The surface this binder covers on a Chloroflexota 8-oxo-dGTP diphosphatase combines a glycine- and alanine-rich loop, nonpolar and aromatic side chains, and scattered acidic groups.

The target's sequence is: MKYIVNVEGAIVRGDQYLMIIRGQGEAHAGGALSFVGGKVETIENATDVLEETLRREIMEEVGIHVSEMSYVQSSHFIAGDDRVVDIVFLCRCEAGEPRIADLQEVESILWLTAAEVQEHSLCPSWTLAAMQRVEAPRHRLKW

Our starting binder, 64 residues with three helices, is: SISMRDALMELAAARKEVRRARREGDDEGLAEARAEYRRILRYLLRNFGGDPSFRSEYWASFRQ

Structure prediction before any mutation:
């Protein structure tokens, strides 16, 4: 049994969130509508590991920078012998246009409103739940 | 209708075919396998997305 820490970024520009369809041949959430994110890797003597992991994954997958990250929620589930802690941040998109920077991880990129995410046929229940949680801080932070 | 386990096995088989077709440059096979993968995934989300075990089983299926 081991722990996996997964981080996700709800990257917002106005009232739209950067969503991806995950690569169907890759490790996690393949083919589903998802936030950008990935697993915390082994990094010795690191600080702010959640934020730094998320910044790296955003650059690697969609090729953009985010300026601010605000914690939204965490959840836990068991997958086989692993325990997974998933952590969602609301992220402010900096200037620039996202691109598919990792063709194996990202099948497509979509800018969607919260309503469009909630209606999307490939949106799993856990992504929908996280989307419902990010809306209040998006309005409150006025980014 | 088929069980969650059987549908996840079919999803895994479609994923293997996506990997094969991509590796071998089989463009038509890749398009077909991706469409099949999406069909099975939509079936899983629609019929089992509310099942409390689904997230765990789905995540675990990608480790095989």

Every structure and outcome here is a prediction, with no measured affinity behind it. We compare each variant with the reference, the best design so far.

Would the p.Phe54Leu + p.Trp59Tyr variant be preferred over the starting design? Yes, it is predicted to bind better. On helix 3, Leu54 keeps phenylalanine's contact with target Trp126. The smaller ring at 59 stays on target Phe77, trading Asn6, His28, Ala79 and Val84 for Ala29 and Trp126. Slimmer side chains may fit this aromatic patch better, though neither change is isolated. Both carry forward.

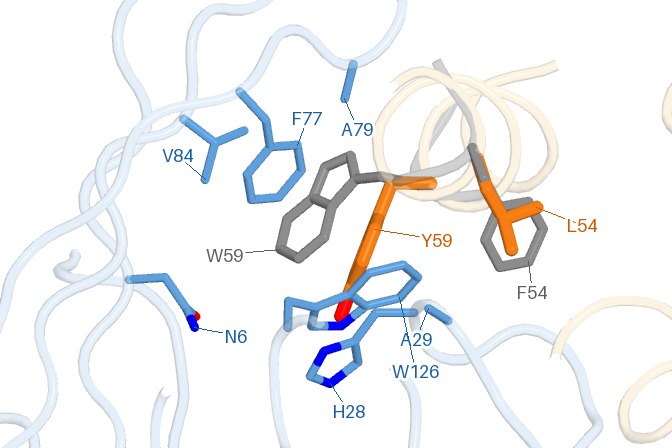
Changes p.Phe54Leu + p.Trp59Tyr near target Phe77 and Trp126, with old side chains gray, new ones orange and target residues blue. Throughout, dashed lines are the polar contacts of just the one model drawn; the description keeps to bonds found in a majority of the models.

Is p.Arg22Phe + p.Tyr37Arg harmful or helpful to the complex? Helpful, by prediction. On helix 1, Arg22 only grazes target Gly25, whereas phenylalanine rests against Gln24 and Leu103. On helix 2, position 37 gives up target Gln24 and a hydrogen bond to the Gly30 backbone, but lies along Gly30 and Gly31 and forms a salt bridge with Glu107. Nonpolar burial and charge pairing may both contribute. This variant becomes the reference.

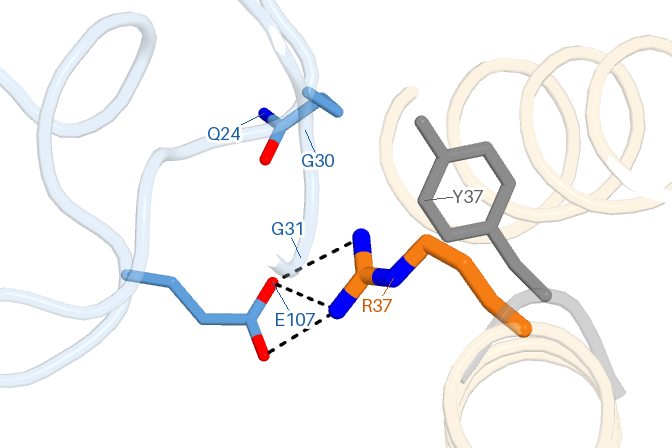
Change p.Tyr37Arg beside target Gln24, Gly30, Gly31 and Glu107.

Is binding impaired by p.Ser56Ala + p.Phe62Ser? Yes, predicted binding is impaired. Alanine lacks the hydroxyl that bonds Ser56 to the backbone of target Ile78, and Ser62 hardly reaches target His28 and Ala29, which phenylalanine covers. Either loss from helix 3 could matter, and the reference stays.

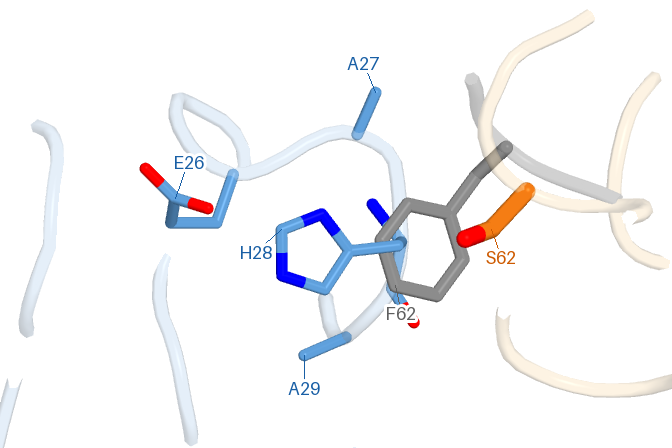
Change p.Phe62Ser beside target His28 and Ala29.

Does p.Tyr58Val + p.Ala60Leu improve the fit at the interface? No, computed binding worsens greatly. On helix 3, valine keeps target Trp126 but loses tyrosine's reach to Ala29. Leu60 meets target Ala79, where alanine merely skims Gly80. Despite some new contacts elsewhere, binder Ser56 loses its hydrogen bond and binder Leu41 leaves target Leu122, suggesting a disturbance that spreads.

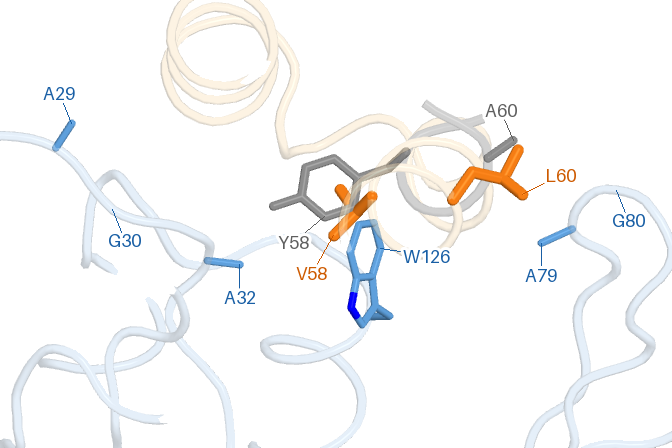
Changes p.Tyr58Val + p.Ala60Leu near target Ala29, Ala79 and Trp126.

Would you expect p.Tyr59Ile + p.Phe62Thr to improve, impair or maintain binding? The prediction is that it impairs binding. Ile59 keeps target Phe77 and adds Ala79, while Thr62 keeps target His28 but drops Ala29. Binder Phe22 also loses target Leu103. Both new residues branch at the beta carbon, which may suit helix 3 poorly.

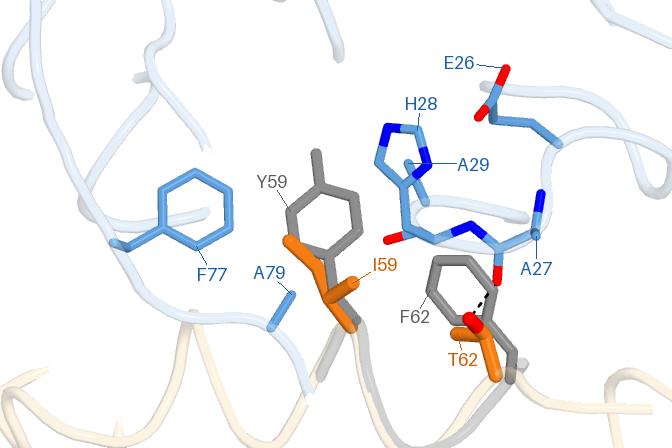
Changes p.Tyr59Ile + p.Phe62Thr near target His28, Ala29, Phe77 and Ala79.

Is the p.Leu45Ile + p.Phe62Ser variant a stronger binder than the reference, or a weaker one? Neither; it is predicted to bind equivalently, and is not kept. On helix 2, isoleucine covers target Leu122 and Pro124 just as leucine does. Ser62 retains target Ala29 but loses His28. Since serine is tolerated here, its earlier partner, p.Ser56Ala, looks the likelier cause of that setback.

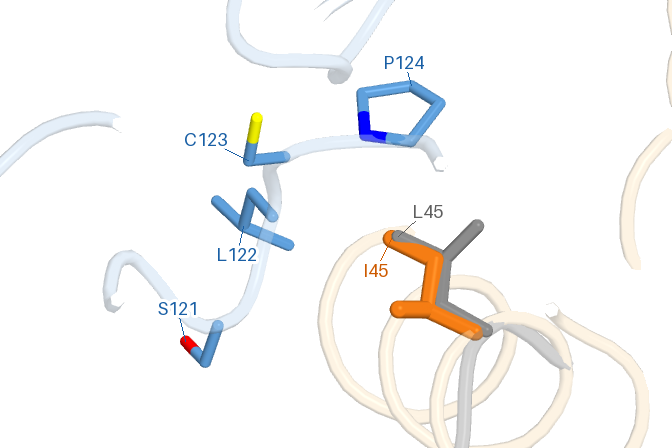
Change p.Leu45Ile beside target Leu122 and Pro124.

Would p.Leu41Phe + p.Leu54Gly be preferred for engaging the target? No, the reference is predicted to bind far better. There, Leu41 on helix 2 nestles among target Gly31, Ala32 and Leu122, and Leu54 meets target Trp126. The variant cannot be placed reliably, so crowding by phenylalanine and helix loosening by glycine remain conjectures.

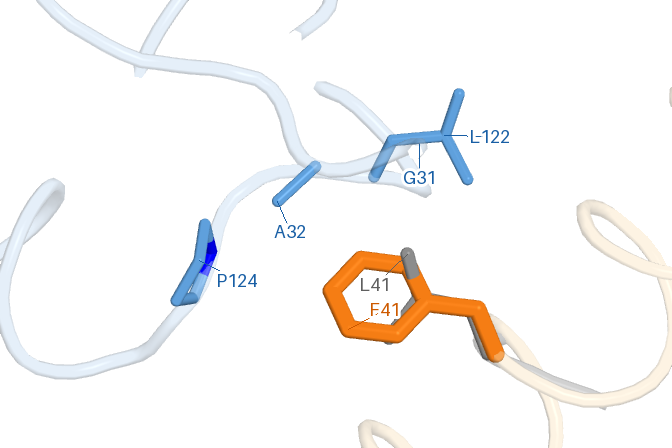
Change p.Leu41Phe with target Gly31, Ala32 and Leu122.

Is p.Arg15Asn + p.Arg42Ile harmful or helpful? Neither; it is computed to be roughly neutral. Position 15 on helix 1 only brushes target Gly30 with either residue. On helix 2, Ile42 loses arginine's hydrogen bond to target Ser121 but touches both Ser121 and Leu122, perhaps an even exchange.

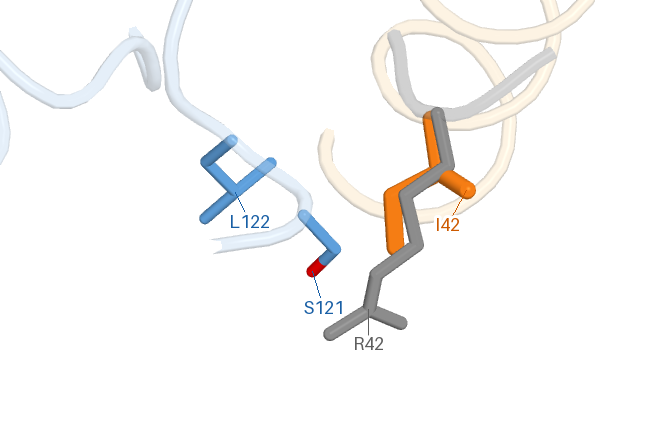
Change p.Arg42Ile beside target Ser121 and Leu122.

Does binding suffer with p.Arg42Ile + p.Leu45Ile? No, modelled binding is preserved. Ile42 again touches target Ser121 without the hydrogen bond, and Ile45 retains target Leu122 and Pro124. That bond appears dispensable, but without a gain the reference stands.

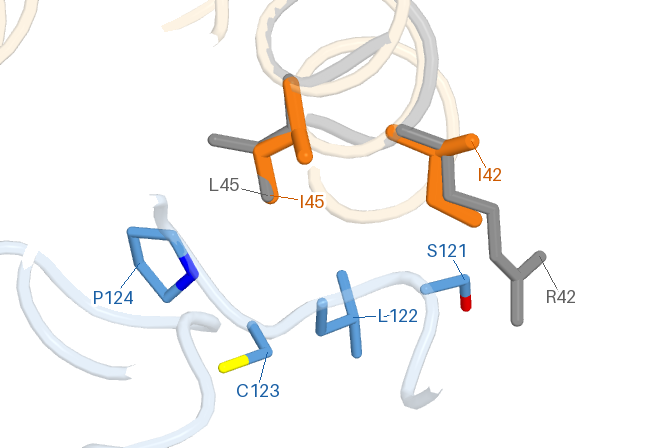
Changes p.Arg42Ile + p.Leu45Ile along target Ser121 to Pro124.

Does p.Phe22Glu + p.Tyr59Phe improve complementarity? No, predicted binding is much worse. Glu22 abandons phenylalanine's contacts with target Gln24 and Leu103, while Phe59 adds target His28 and Trp126 to Phe77. The binder shifts, and its Arg38 replaces its Arg34 in pairing with target Glu107. A charge may be unwelcome beside Leu103, though the movement makes blame hard to assign.

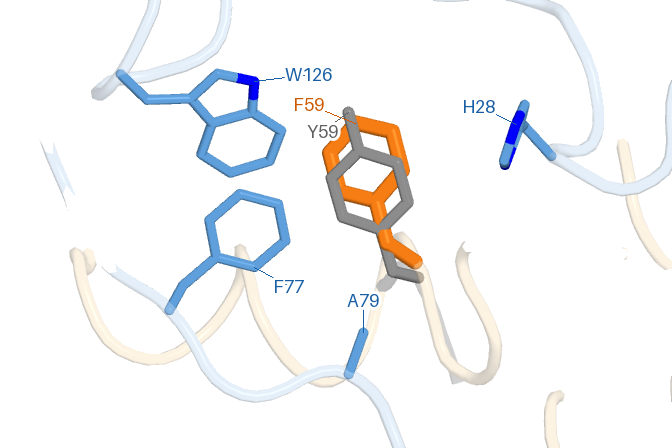
Change p.Tyr59Phe among target His28, Phe77 and Trp126.

Should p.Leu41Lys + p.Ala60Arg improve, impair or maintain binding? It is expected to impair it severely. No dependable arrangement of the complex emerges. Lysine would bring charge into leucine's nonpolar seat by target Ala32 and Leu122, and arginine would add bulk where alanine skims target Gly80. Either could be costly.

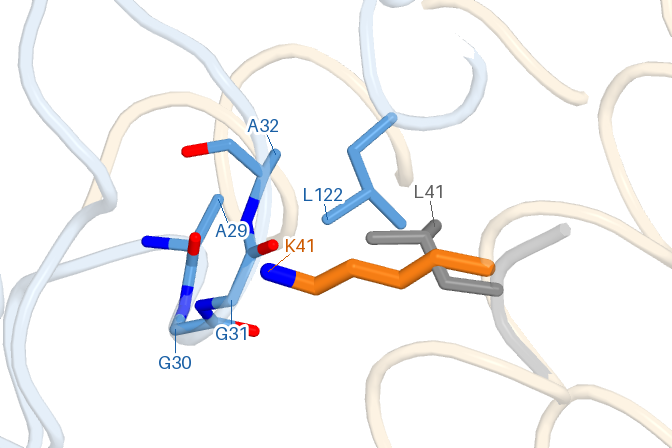
Change p.Leu41Lys, laid onto the reference's pose, near target Gly31, Ala32 and Leu122.

Which describes p.Leu54Gly + p.Arg55Gly, a stronger binder or a weaker one? A far weaker one, by prediction. In the reference, Leu54 touches target Trp126, while Arg55 lies against target Phe77 and Trp126, hydrogen-bonds to Ser75 and forms a salt bridge with Asp86. The glycines hold none of these and may also loosen helix 3. The binder moves, losing its polar links to target Ile78 and Asp82.

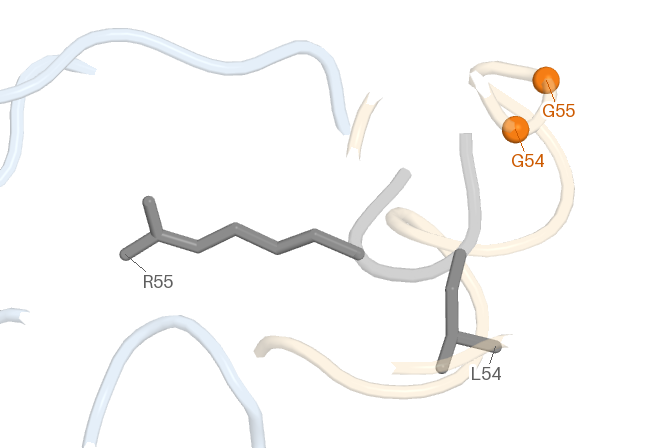
Changes p.Leu54Gly + p.Arg55Gly, with the old binder laid onto the new pose and no target residue near enough to draw.

Would p.Arg55Gln + p.Ser56Ala be preferred over the reference? No, the reference has the better computed binding. Gln55 still lies against target Phe77 and Trp126 but loses the bonds to Ser75 and Asp86, and Ala56 forfeits the bond to target Ile78. Packing alone seems unable to replace this set of polar interactions.

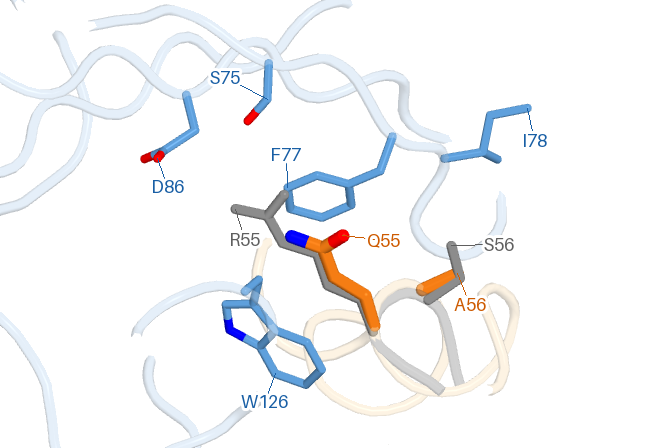
Changes p.Arg55Gln + p.Ser56Ala near target Ser75, Ile78 and Asp86.

Does p.Leu54Val + p.Gln64Glu harm or help the complex? It is predicted to harm it greatly. Valine, shorter than leucine and less suited to helices, scarcely reaches target Trp126, and binder Phe22 loses target Leu103. The binder's terminal residue 64 makes no lasting contact either way. That points toward position 54, though the added negative charge could also matter.

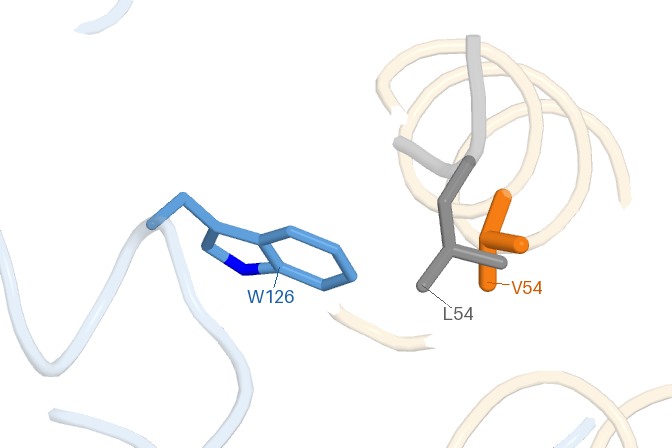
Change p.Leu54Val beside target Trp126.

Is binding impaired by p.Arg42Asn + p.Arg55Pro? Yes, and heavily, in the prediction, which finds no trustworthy placement. The changes remove the arginines that bond to target Ser121, Ser75 and Asp86. Proline, lacking a backbone amide hydrogen, may distort helix 3 as well.

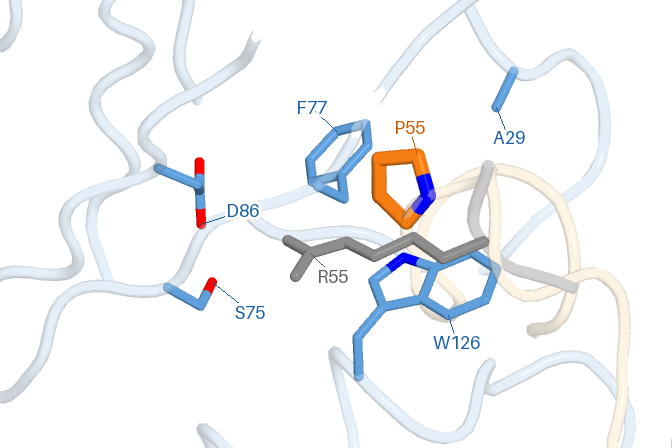
Change p.Arg55Pro, laid onto the reference's pose, near target Ser75, Phe77, Asp86 and Trp126.

Does p.Phe22Lys + p.Arg55Trp make the surfaces more complementary? No, modelled binding falls sharply. The variant's position is uncertain, so we can only infer why. Lysine may poorly replace a ring against target Gln24 and Leu103, and tryptophan cannot supply arginine's charge to target Asp86.

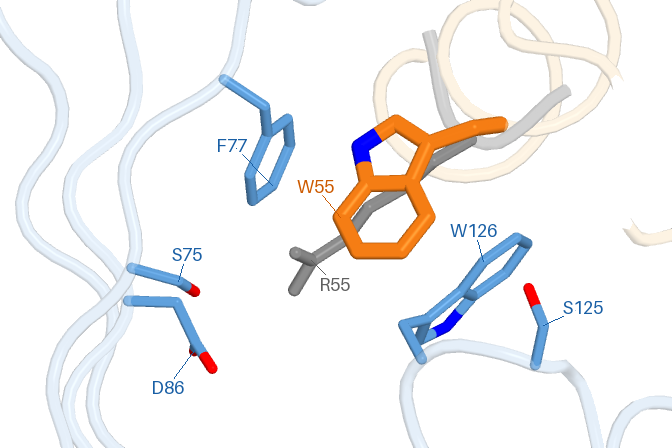
Change p.Arg55Trp with target Phe77, Asp86 and Trp126.

What is your estimate for p.Leu41Trp + p.Arg55Ile: binding improved, impaired or maintained? Greatly impaired is the prediction. Trp41 loses target Gly31 but keeps Ala32 and Leu122, adding Pro124, Trp126 and a hydrogen bond to the Leu122 backbone. Ile55 retains target Phe77 and Trp126 without bonding to Ser75 or Asp86. The extra contacts may fail to repay those bonds, or tryptophan's bulk may carry its own cost.

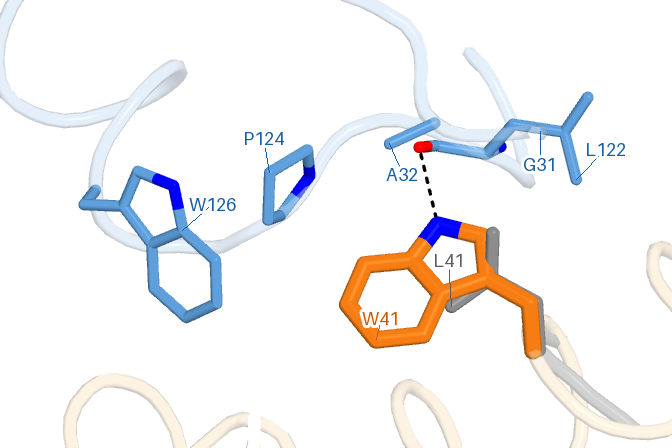
Change p.Leu41Trp among target Ala32, Leu122, Pro124 and Trp126.

The best design overall therefore carries p.Arg22Phe + p.Tyr37Arg + p.Phe54Leu + p.Trp59Tyr. It is predicted to bind far better than the start, with a confidently modelled interface.

Its sequence is: SISMRDALMELAAARKEVRRAFREGDDEGLAEARAERRRILRYLLRNFGGDPSLRSEYYASFRQ

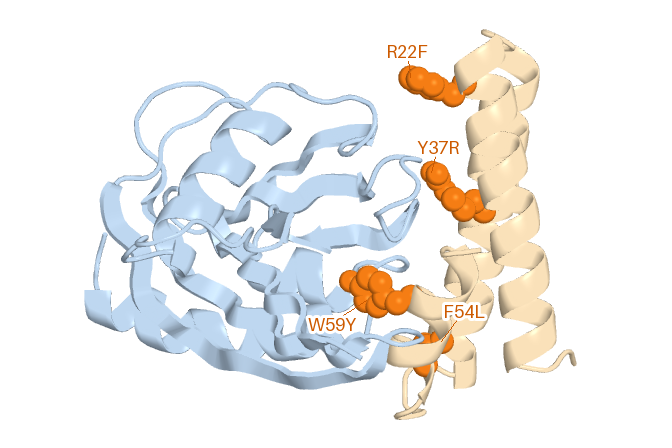
The final complex, with the target pale blue, the binder pale orange and side chains that differ from the start as orange spheres.

So what does this target want? Because changes come in pairs, single-position lessons are inferences. On helix 3, the predictions favor Arg55, which joins aromatic packing to bonds with target Ser75 and Asp86, and Ser56, whose hydroxyl reaches the target backbone. Around them, binder Leu54, Tyr58 and Tyr59 cover target Trp126 and Phe77. On the other helices, they favor Phe22 against target Leu103, arginines at 34 and 37 facing target Glu107, and medium-sized nonpolar residues at 41 and 45 against target Leu122.

Binder positions 15, 42 and 62 appear more forgiving. The predictions disfavor variants that replace Arg55 or Ser56, shorten 54 or 58, put glutamate or lysine at 22, or bring charge or a large ring to 41.